A helix glutamate, touched by two loops of the starting nanobody at once, marks this site on a RelE family toxin (type II toxin-antitoxin system) from Ferroplasma acidiphilum. All structures and outcomes here are computed predictions, untested by experiment.

Target: MTFEIVLTNEAENFIKKCDKDIRNRILKSIRRLEDDPEIEKPLTSILTGLWSLRIVDYRAIYQIKNNKLTVVVIKIGHRKNVY

Starting nanobody: EVQLVESGGGLVQAGDSLRLSCTASGRDSNPSTMAWFRQAPGKEREFVSVINRLLGLTDYADSVRGRFSISADSAKNTVYLQMNSLKPEDTAVYYCAVLGFRLRPRSLAVDEVNHWGQGTQVTVSS

Predicted starting complex, target first:
Amino acid sequence: MTFEIVLTNEAENFIKKCDKDIRNRILKSIRRLEDDPEIEKPLTSILTGLWSLRIVDYRAIYQIKNNKLTVVVIKIGHRKNVY
Amino acid sequence: EVQLVESGGGLVQAGDSLRLSCTASGRDSNPSTMAWFRQAPGKEREFVSVINRLLGLTDYADSVRGRFSISADSAKNTVYLQMNSLKPEDTAVYYCAVLGFRLRPRSLAVDEVNHWGQGTQVTVSS
């Protein structure tokens, strides 16, 4: 079962500002969510309902919409300030 | 807010070619995912083609695959639809559209569109 990956404007703007190599690395990691959106553990507490994909020094915060087979990547940032 | 202006429509004969243009302007005038839709009289608006300009990926509706080609000019924030081997069935108002970033652009539904252009008429006579 394959999920469609959609980025919010905030997430899109982040990758547009990255140089090409960093952008490609981030997108390659995000593609893993197409086949397995639950590859990471879900976030808890005030962030319940969200997930975090680890990408070396970066994190992608995302939501899984199972009824639409869609992963919405909400935010991408450096691991120290993404949350 | 983005504004989309289409141009290049007109009246042509079957077998002819036309090139449509769509220029994005205003705040956030550099959307990555843009598309063409069309609406024939009495029919629902339907997907024609999509491009993700950042990734260089494209897709087409089956009815136009091989005849239409979507491309972009990054210097001008402009997307083109080259329409070759036109048929009377291609007669429609053609709309430019902006969508949210999709990792793999593919055939899209109307309710996925964030912004529409005003449309440009293409009429193909037999």
């Amino acid at each position: 079962m394959t999920f469609e990956i959609v980025l919010t404007n905030e997430a899109e703007n982040f990758i547009k500002k990255c140089d090409k190599d960093i952008r490609n690395r981030i997108l390659k990691s995000i593609r893993r969510l197409e086949d397995d959106p639950e590859i990471e553990k879900p976030l808890t507490s005030i962030l319940t309902g969200l997930w975090s994909l680890r990408i070396v020094d970066y994190r992608a915060i995302y939501q899984i919409k199972n009824n639409k087979l869609t992963v919405v990547v909400i935010k991408i940032g450096h691991r120290k300030n993404v949350y | 807010e983005v504004q989309l202006v289409e141009s290049g429509g007109g009246l042509v004969q079957a077998g002819d070619s036309l090139r449509l243009s769509c220029t994005a302007s205003g705040r956030d005038s550099n959307p990555s995912t843009m598309a063409w839709f069309r609406q024939a009289p009495g029919k629902e608006r339907e997907f024609v083609s999509v491009i993700n300009r950042l990734l260089g990926l494209t897709d087409y509706a089956d009815s136009v695959r091989g005849r239409f080609s979507i491309s972009a000019d990054s210097a001008k924030n402009t997307v083109y639809l080259q329409m070759n081997s036109l048929k009377p069935e291609d007669t429609a108002v053609y709309y430019c559209a902006v969508l949210g970033f999709r990792l793999r652009p593919r055939s899209l539904a109307v309710d996925e569109v964030n912004h529409w252009g005003q449309g440009t008429q293409v009429t193909v006579s037999s």

Residues are numbered sequentially along each chain, not by an antibody scheme. Each trial mutates the template, the best design so far, and is compared with it.

## Trial 1: CDR3

Problem: Is Arg102Gly/Leu103Asn tolerated without loss of predicted affinity?

Solution: No, predicted affinity falls sharply, and no reliable pose emerges. In the template, Arg102 forms a salt bridge with target Glu4 and rests on Val6. Leu103 pairs its backbone with target Ile5 and lies against Ile5, Leu27 and Arg31. Either loss could be responsible.

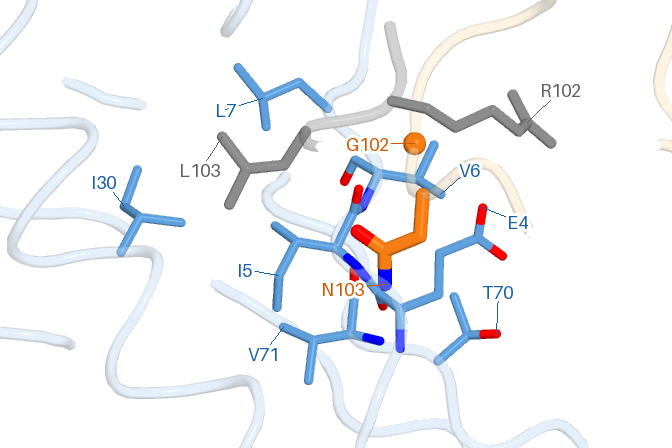
Arg102Gly/Leu103Asn laid onto the template's pose near target Glu4, Ile5 and Val6, with old side chains gray, new ones orange and target residues blue. Each close-up shows one of several predicted models, with close polar atoms joined by dashes; the text counts only contacts that most of the models share.

## Trial 2: CDR1

Problem: What happens to predicted binding in the Pro31Lys variant?

Solution: It likely stays put, so the template remains. Proline only grazes target Glu12 and Lys16. Lysine adds a hydrogen bond to target Asn9, while binder Leu103 loses touch with target Leu27, for no net gain.

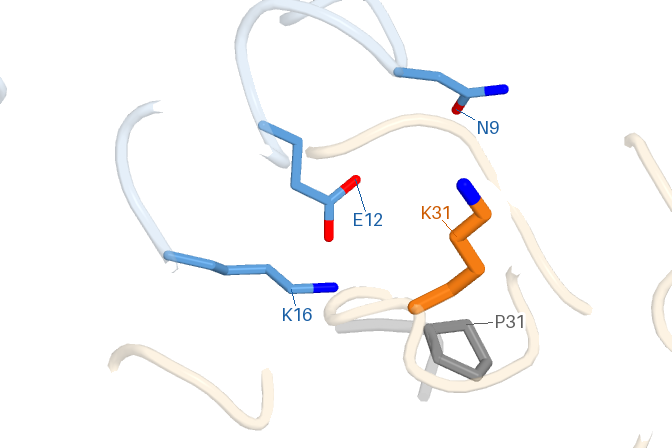
Pro31Lys beside target Asn9, Glu12 and Lys16.

## Trial 3: CDR1

Problem: Is it correct to say that Ser32Ala outperforms the template in predicted binding?

Solution: No, it is on par and is not adopted. Serine hydrogen-bonds to target Glu12 through both backbone and side chain. Alanine keeps just the backbone bond, suggesting that the hydroxyl is dispensable.

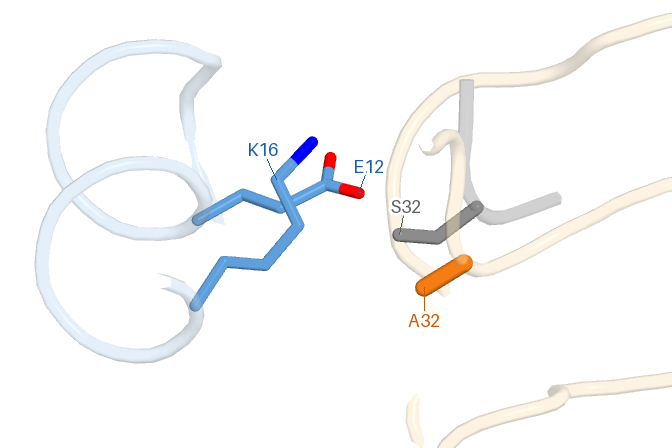
Ser32Ala beside target Glu12 and Lys16.

## Trial 4: CDR1

Problem: Would Asn30Arg hurt the binder's predicted grip?

Solution: Yes, it is expected to weaken binding, and Asn30 stays. Both residues make a backbone hydrogen bond to target Lys16, so the contacts do not explain the drop. A positive charge near that lysine may be unwelcome.

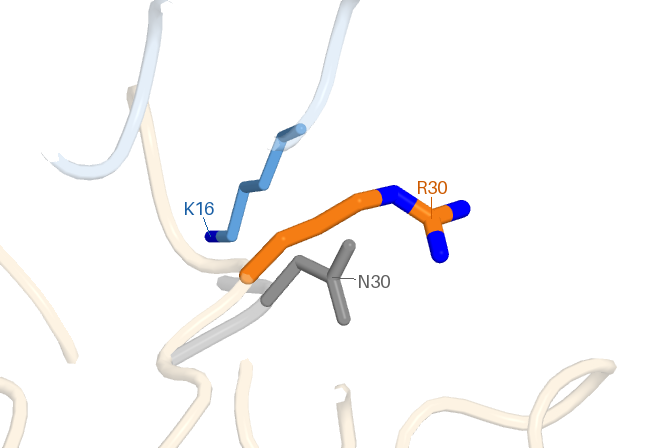
Asn30Arg beside target Lys16.

## Trial 5: CDR2

Problem: Is Leu55Phe tolerated without loss of predicted affinity?

Solution: No, predicted affinity drops, and Leu55 stays. Leucine only brushes target Leu27, whereas phenylalanine presses against Arg23 and Leu27. However, binder Phe101 loses its backbone pairing with target Leu7 and its contact with Ile15. The ring may gain its contacts at CDR3's expense.

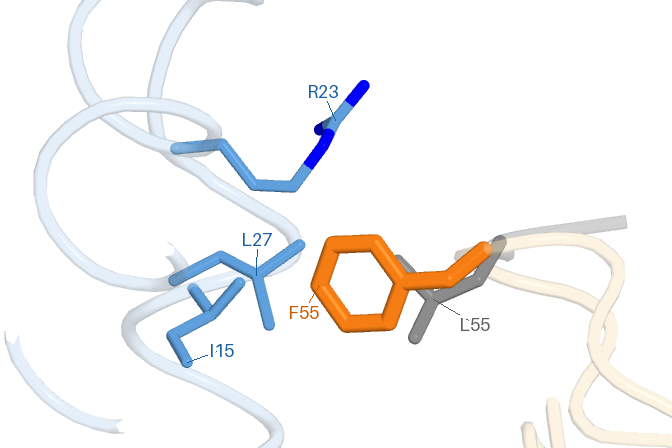
Leu55Phe beside target Ile15, Arg23 and Leu27.

## Trial 6: CDR2

Problem: What happens to predicted binding in the Leu54Lys variant?

Solution: It likely goes down steeply, leaving no dependable pose, and the template stands. Leu54 nestles against target Ile15 and Arg23. Lysine probably suits this spot poorly because it brings a positive charge to a greasy patch flanked by target Arg23 and Lys16.

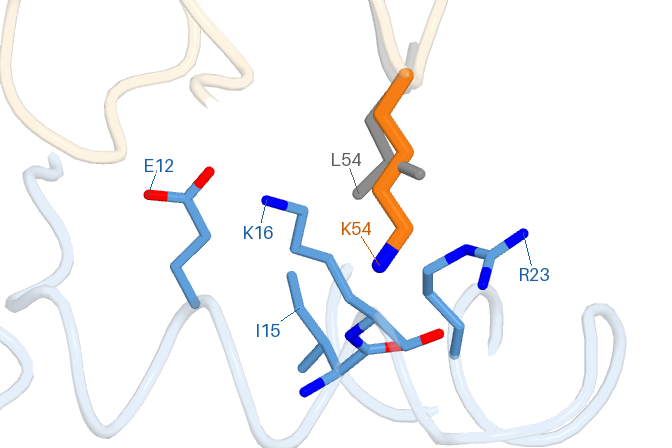
Leu54Lys laid onto the template's pose near target Ile15, Lys16 and Arg23.

## Trial 7: CDR3

Problem: Is it correct to say that Phe101Met outperforms the template in predicted binding?

Solution: Yes, and it becomes the template. Methionine keeps phenylalanine's backbone pairing with target Leu7 and its contacts with Leu7, Glu12 and Ile15, and also reaches Leu27. Binder Leu103 gives up its backbone bond to target Ile5 and its contact with Leu27. A flexible chain may fit this largely nonpolar surface better than a rigid ring.

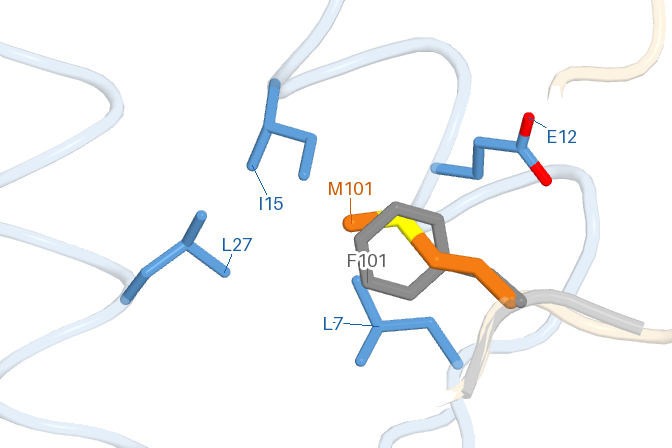
Phe101Met among target Leu7, Glu12, Ile15 and Leu27.

## Trial 8: CDR1 and CDR3

Problem: Would Pro31Arg/Arg104Lys hurt the binder's predicted grip?

Solution: No, it is expected to improve it, and both mutations enter the template. Where proline made little contact, binder Arg31 hydrogen-bonds to target Asn9 and Asn13 and forms a salt bridge with Glu12, despite nearby Lys16. Lys104 preserves the salt bridge to target Glu34 and leans on the target's like-charged Arg31. The new polar network is a plausible cause, but this trial cannot separate the two mutations.

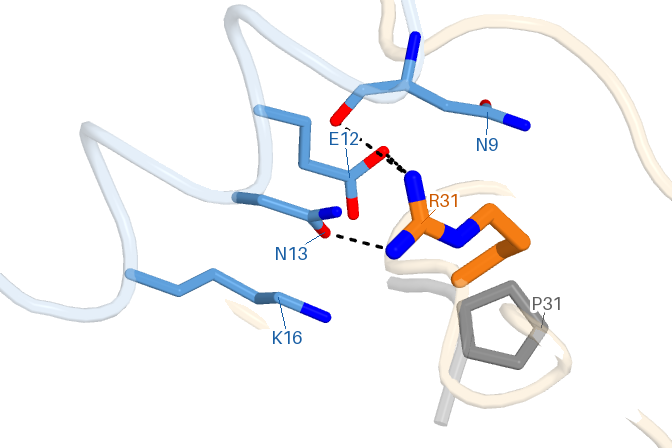
Pro31Arg beside target Asn9, Glu12, Asn13 and Lys16.

## Trial 9: CDR1

Problem: Is Asn30Asp tolerated without loss of predicted affinity?

Solution: Yes, predicted affinity is about unchanged, and Asn30 stays. Aspartate retains the backbone bond to target Lys16 and adds a salt bridge to it. Exposed charge pairs often gain little over contact with water, which may apply here.

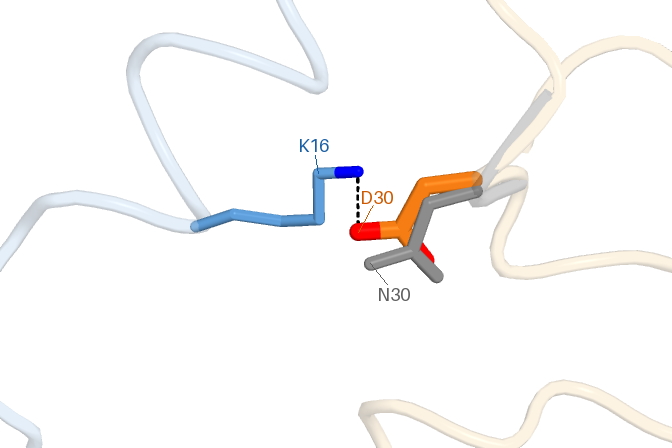
Asn30Asp beside target Lys16.

## Trial 10: CDR1

Problem: What happens to predicted binding in the Arg31Lys variant?

Solution: It likely goes down, so the binder keeps Arg31. Lysine retains a hydrogen bond to target Asn9 but loses those to Asn13 and the Asn9 backbone, along with the Glu12 salt bridge. Charge alone seems insufficient: arginine's broad guanidinium group can serve several partners at once.

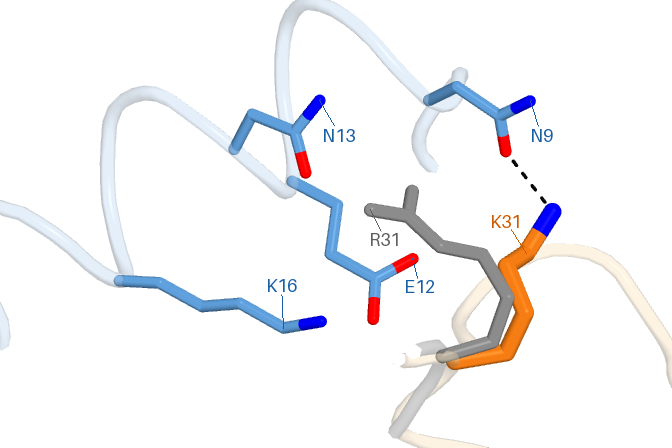
Arg31Lys beside target Asn9, Glu12 and Asn13.

## Trial 11: CDR1

Problem: Is it correct to say that Asn30Gln/Arg31His outperforms the template in predicted binding?

Solution: No, it underperforms and is set aside. Glutamine keeps the backbone bond to target Lys16, but histidine only skims Asn9, Glu12 and Lys16. Binder Arg102 also loses its salt bridge to target Glu4. The missing arginine network is the likelier cause, though neither mutation is tested alone.

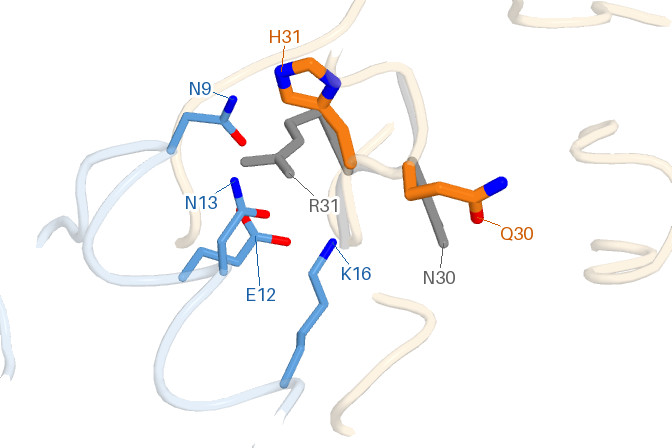
Asn30Gln/Arg31His beside target Asn9, Glu12, Asn13 and Lys16.

## Trial 12: CDR3

Problem: Would Arg106Thr hurt the binder's predicted grip?

Solution: No, binding should hold steady, and the template is unchanged. Arginine's salt bridge to target Glu4 disappears and threonine makes no lasting contact, while binder Leu103 gains target Leu7. The bridge may be redundant because binder Arg102 also pairs with Glu4.

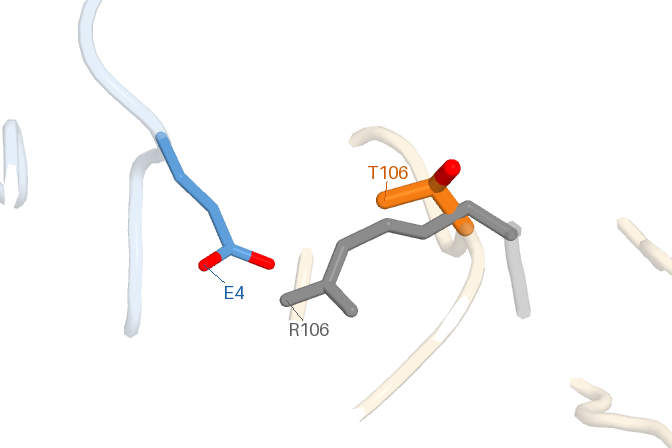
Arg106Thr near target Glu4.

## Trial 13: CDR2 and CDR3

Problem: Is Leu55Phe/Lys104Arg tolerated without loss of predicted affinity?

Solution: No, predicted affinity declines, and neither mutation is kept. Arginine, like lysine, forms a salt bridge with target Glu34. Phe55 settles against target Leu27, but binder Leu54 loses its contacts with target Lys16 and Arg23. Since Leu55Phe alone scored below an earlier template, the ring is the stronger suspect.

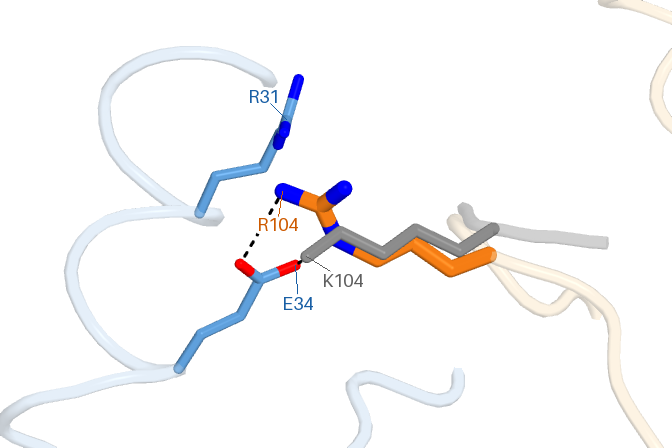
Lys104Arg beside target Arg31 and Glu34.

## Trial 14: CDR1

Problem: What happens to predicted binding in the Arg31Tyr variant?

Solution: It likely goes down, and the template stands. Tyrosine lies against target Asn9 without arginine's hydrogen bonds or its salt bridge to Glu12, and binder Arg102 loses its bridge to target Glu4. Aromatic bulk appears a poor substitute on this polar helix face.

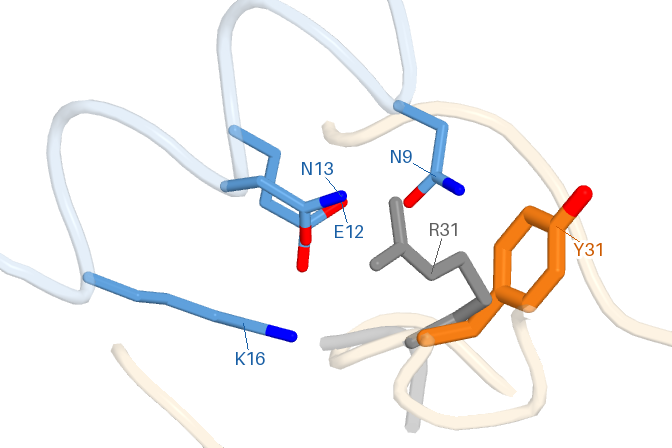
Arg31Tyr beside target Asn9, Glu12 and Asn13.

## Trial 15: CDR3

Problem: Is it correct to say that Arg102Gly outperforms the template in predicted binding?

Solution: No, it falls far short, with no trustworthy pose, and Arg102 stays. Glycine removes the side chain that pairs with target Glu4 and covers Val6, and may loosen the loop along the target's strand. This mutation alone could account for trial 1, leaving the effect of Leu103Asn unknown.

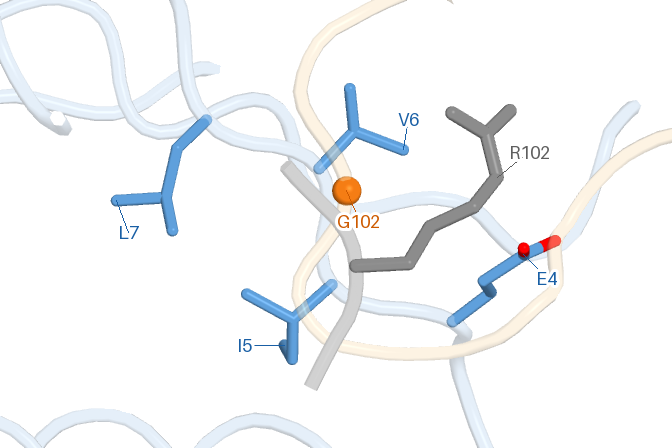
Arg102Gly beside target Glu4, Ile5, Val6 and Leu7.

## Trial 16: CDR3

Problem: Would Leu103Trp hurt the binder's predicted grip?

Solution: Yes, it is expected to weaken binding greatly, so Leu103 remains. Leucine touches target Ile5 and Arg31, with a backbone hydrogen bond to the latter. Tryptophan loses that bond but adds contacts with target Leu7, Leu27 and Ile30 and a hydrogen bond to Glu34. The contacts do not explain so large a fall; the ring may be too bulky between strand and helix.

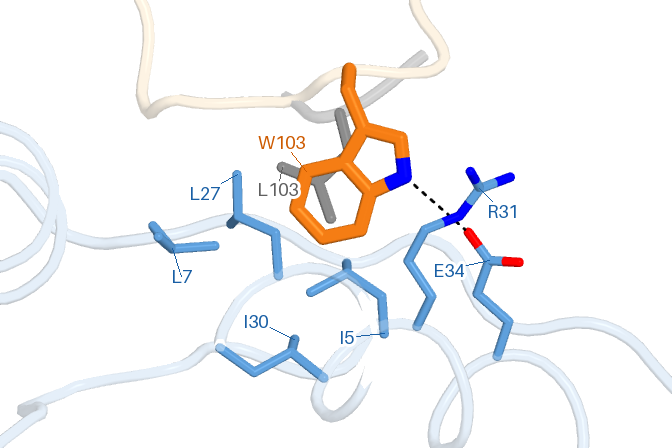
Leu103Trp among target Ile5, Leu7, Leu27, Ile30, Arg31 and Glu34.

## Trial 17: CDR1 and CDR3

Problem: Is Arg31Ser/Met101Phe tolerated without loss of predicted affinity?

Solution: No, predicted affinity drops, and the template is retained. Serine hardly reaches target Asn9, Glu12 or Lys16, so arginine's network is gone. Phenylalanine keeps methionine's contacts with target Leu7 and Glu12 and adds Ile15. Earlier trials favor both residues being replaced, so each mutation may contribute.

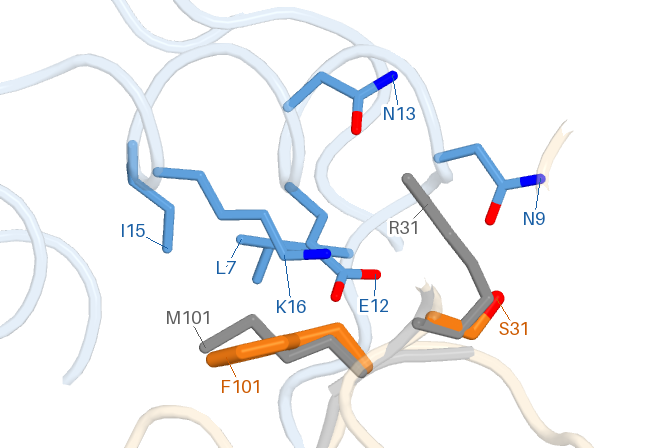
Arg31Ser/Met101Phe near target Leu7, Asn9, Glu12 and Ile15.

## Trial 18: CDR3

Problem: What happens to predicted binding in the Gly100Leu variant?

Solution: It likely goes up, and the variant becomes the template. Glycine scarcely meets target Val6 and Leu7, while leucine rests on Val6 and Thr8. Binder Arg102 also settles against target Glu4, and Leu103 against target Leu7. Leucine probably covers unused surface and steadies the loop.

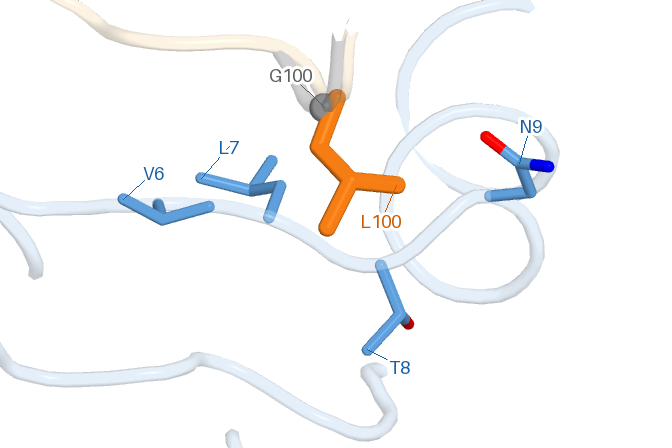
Gly100Leu beside target Val6, Leu7 and Thr8.

## What the target wants

The best design carries Pro31Arg/Gly100Leu/Phe101Met/Arg104Lys. It is predicted to bind far better than the starting nanobody, with a confidently modelled interface.

Final nanobody: EVQLVESGGGLVQAGDSLRLSCTASGRDSNRSTMAWFRQAPGKEREFVSVINRLLGLTDYADSVRGRFSISADSAKNTVYLQMNSLKPEDTAVYYCAVLLMRLKPRSLAVDEVNHWGQGTQVTVSS

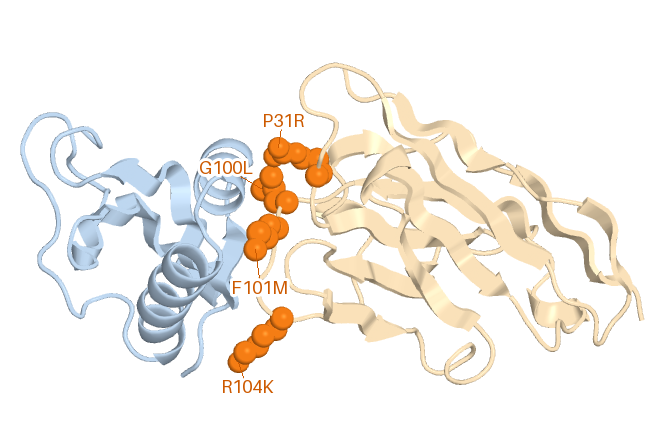
The final complex, target pale blue and binder pale orange, with side chains that differ from the start as orange spheres.

The predictions favor a CDR3 that runs along the target's strand: leucine at binder position 100 over target Val6 and Thr8, methionine at 101 against Leu7 and Ile15, arginine at 102 by Glu4 and Val6, and leucine at 103 against Ile5. Lysine and arginine at 104 both pair with target Glu34, and neither is shown to be better.

On the target's helices, the predictions favor arginine at binder position 31, linking target Asn9, Glu12 and Asn13, and a nonpolar leucine at 54 against Ile15 and Arg23. There is some freedom elsewhere, as the binder accepts aspartate at 30, alanine at 32 and threonine at 106.

They disfavor glycine at binder position 102, positive charge at 30 or 54, large rings at 55 or 103, and replacing the arginine at 31. Extra contacts alone do not guarantee better predicted binding.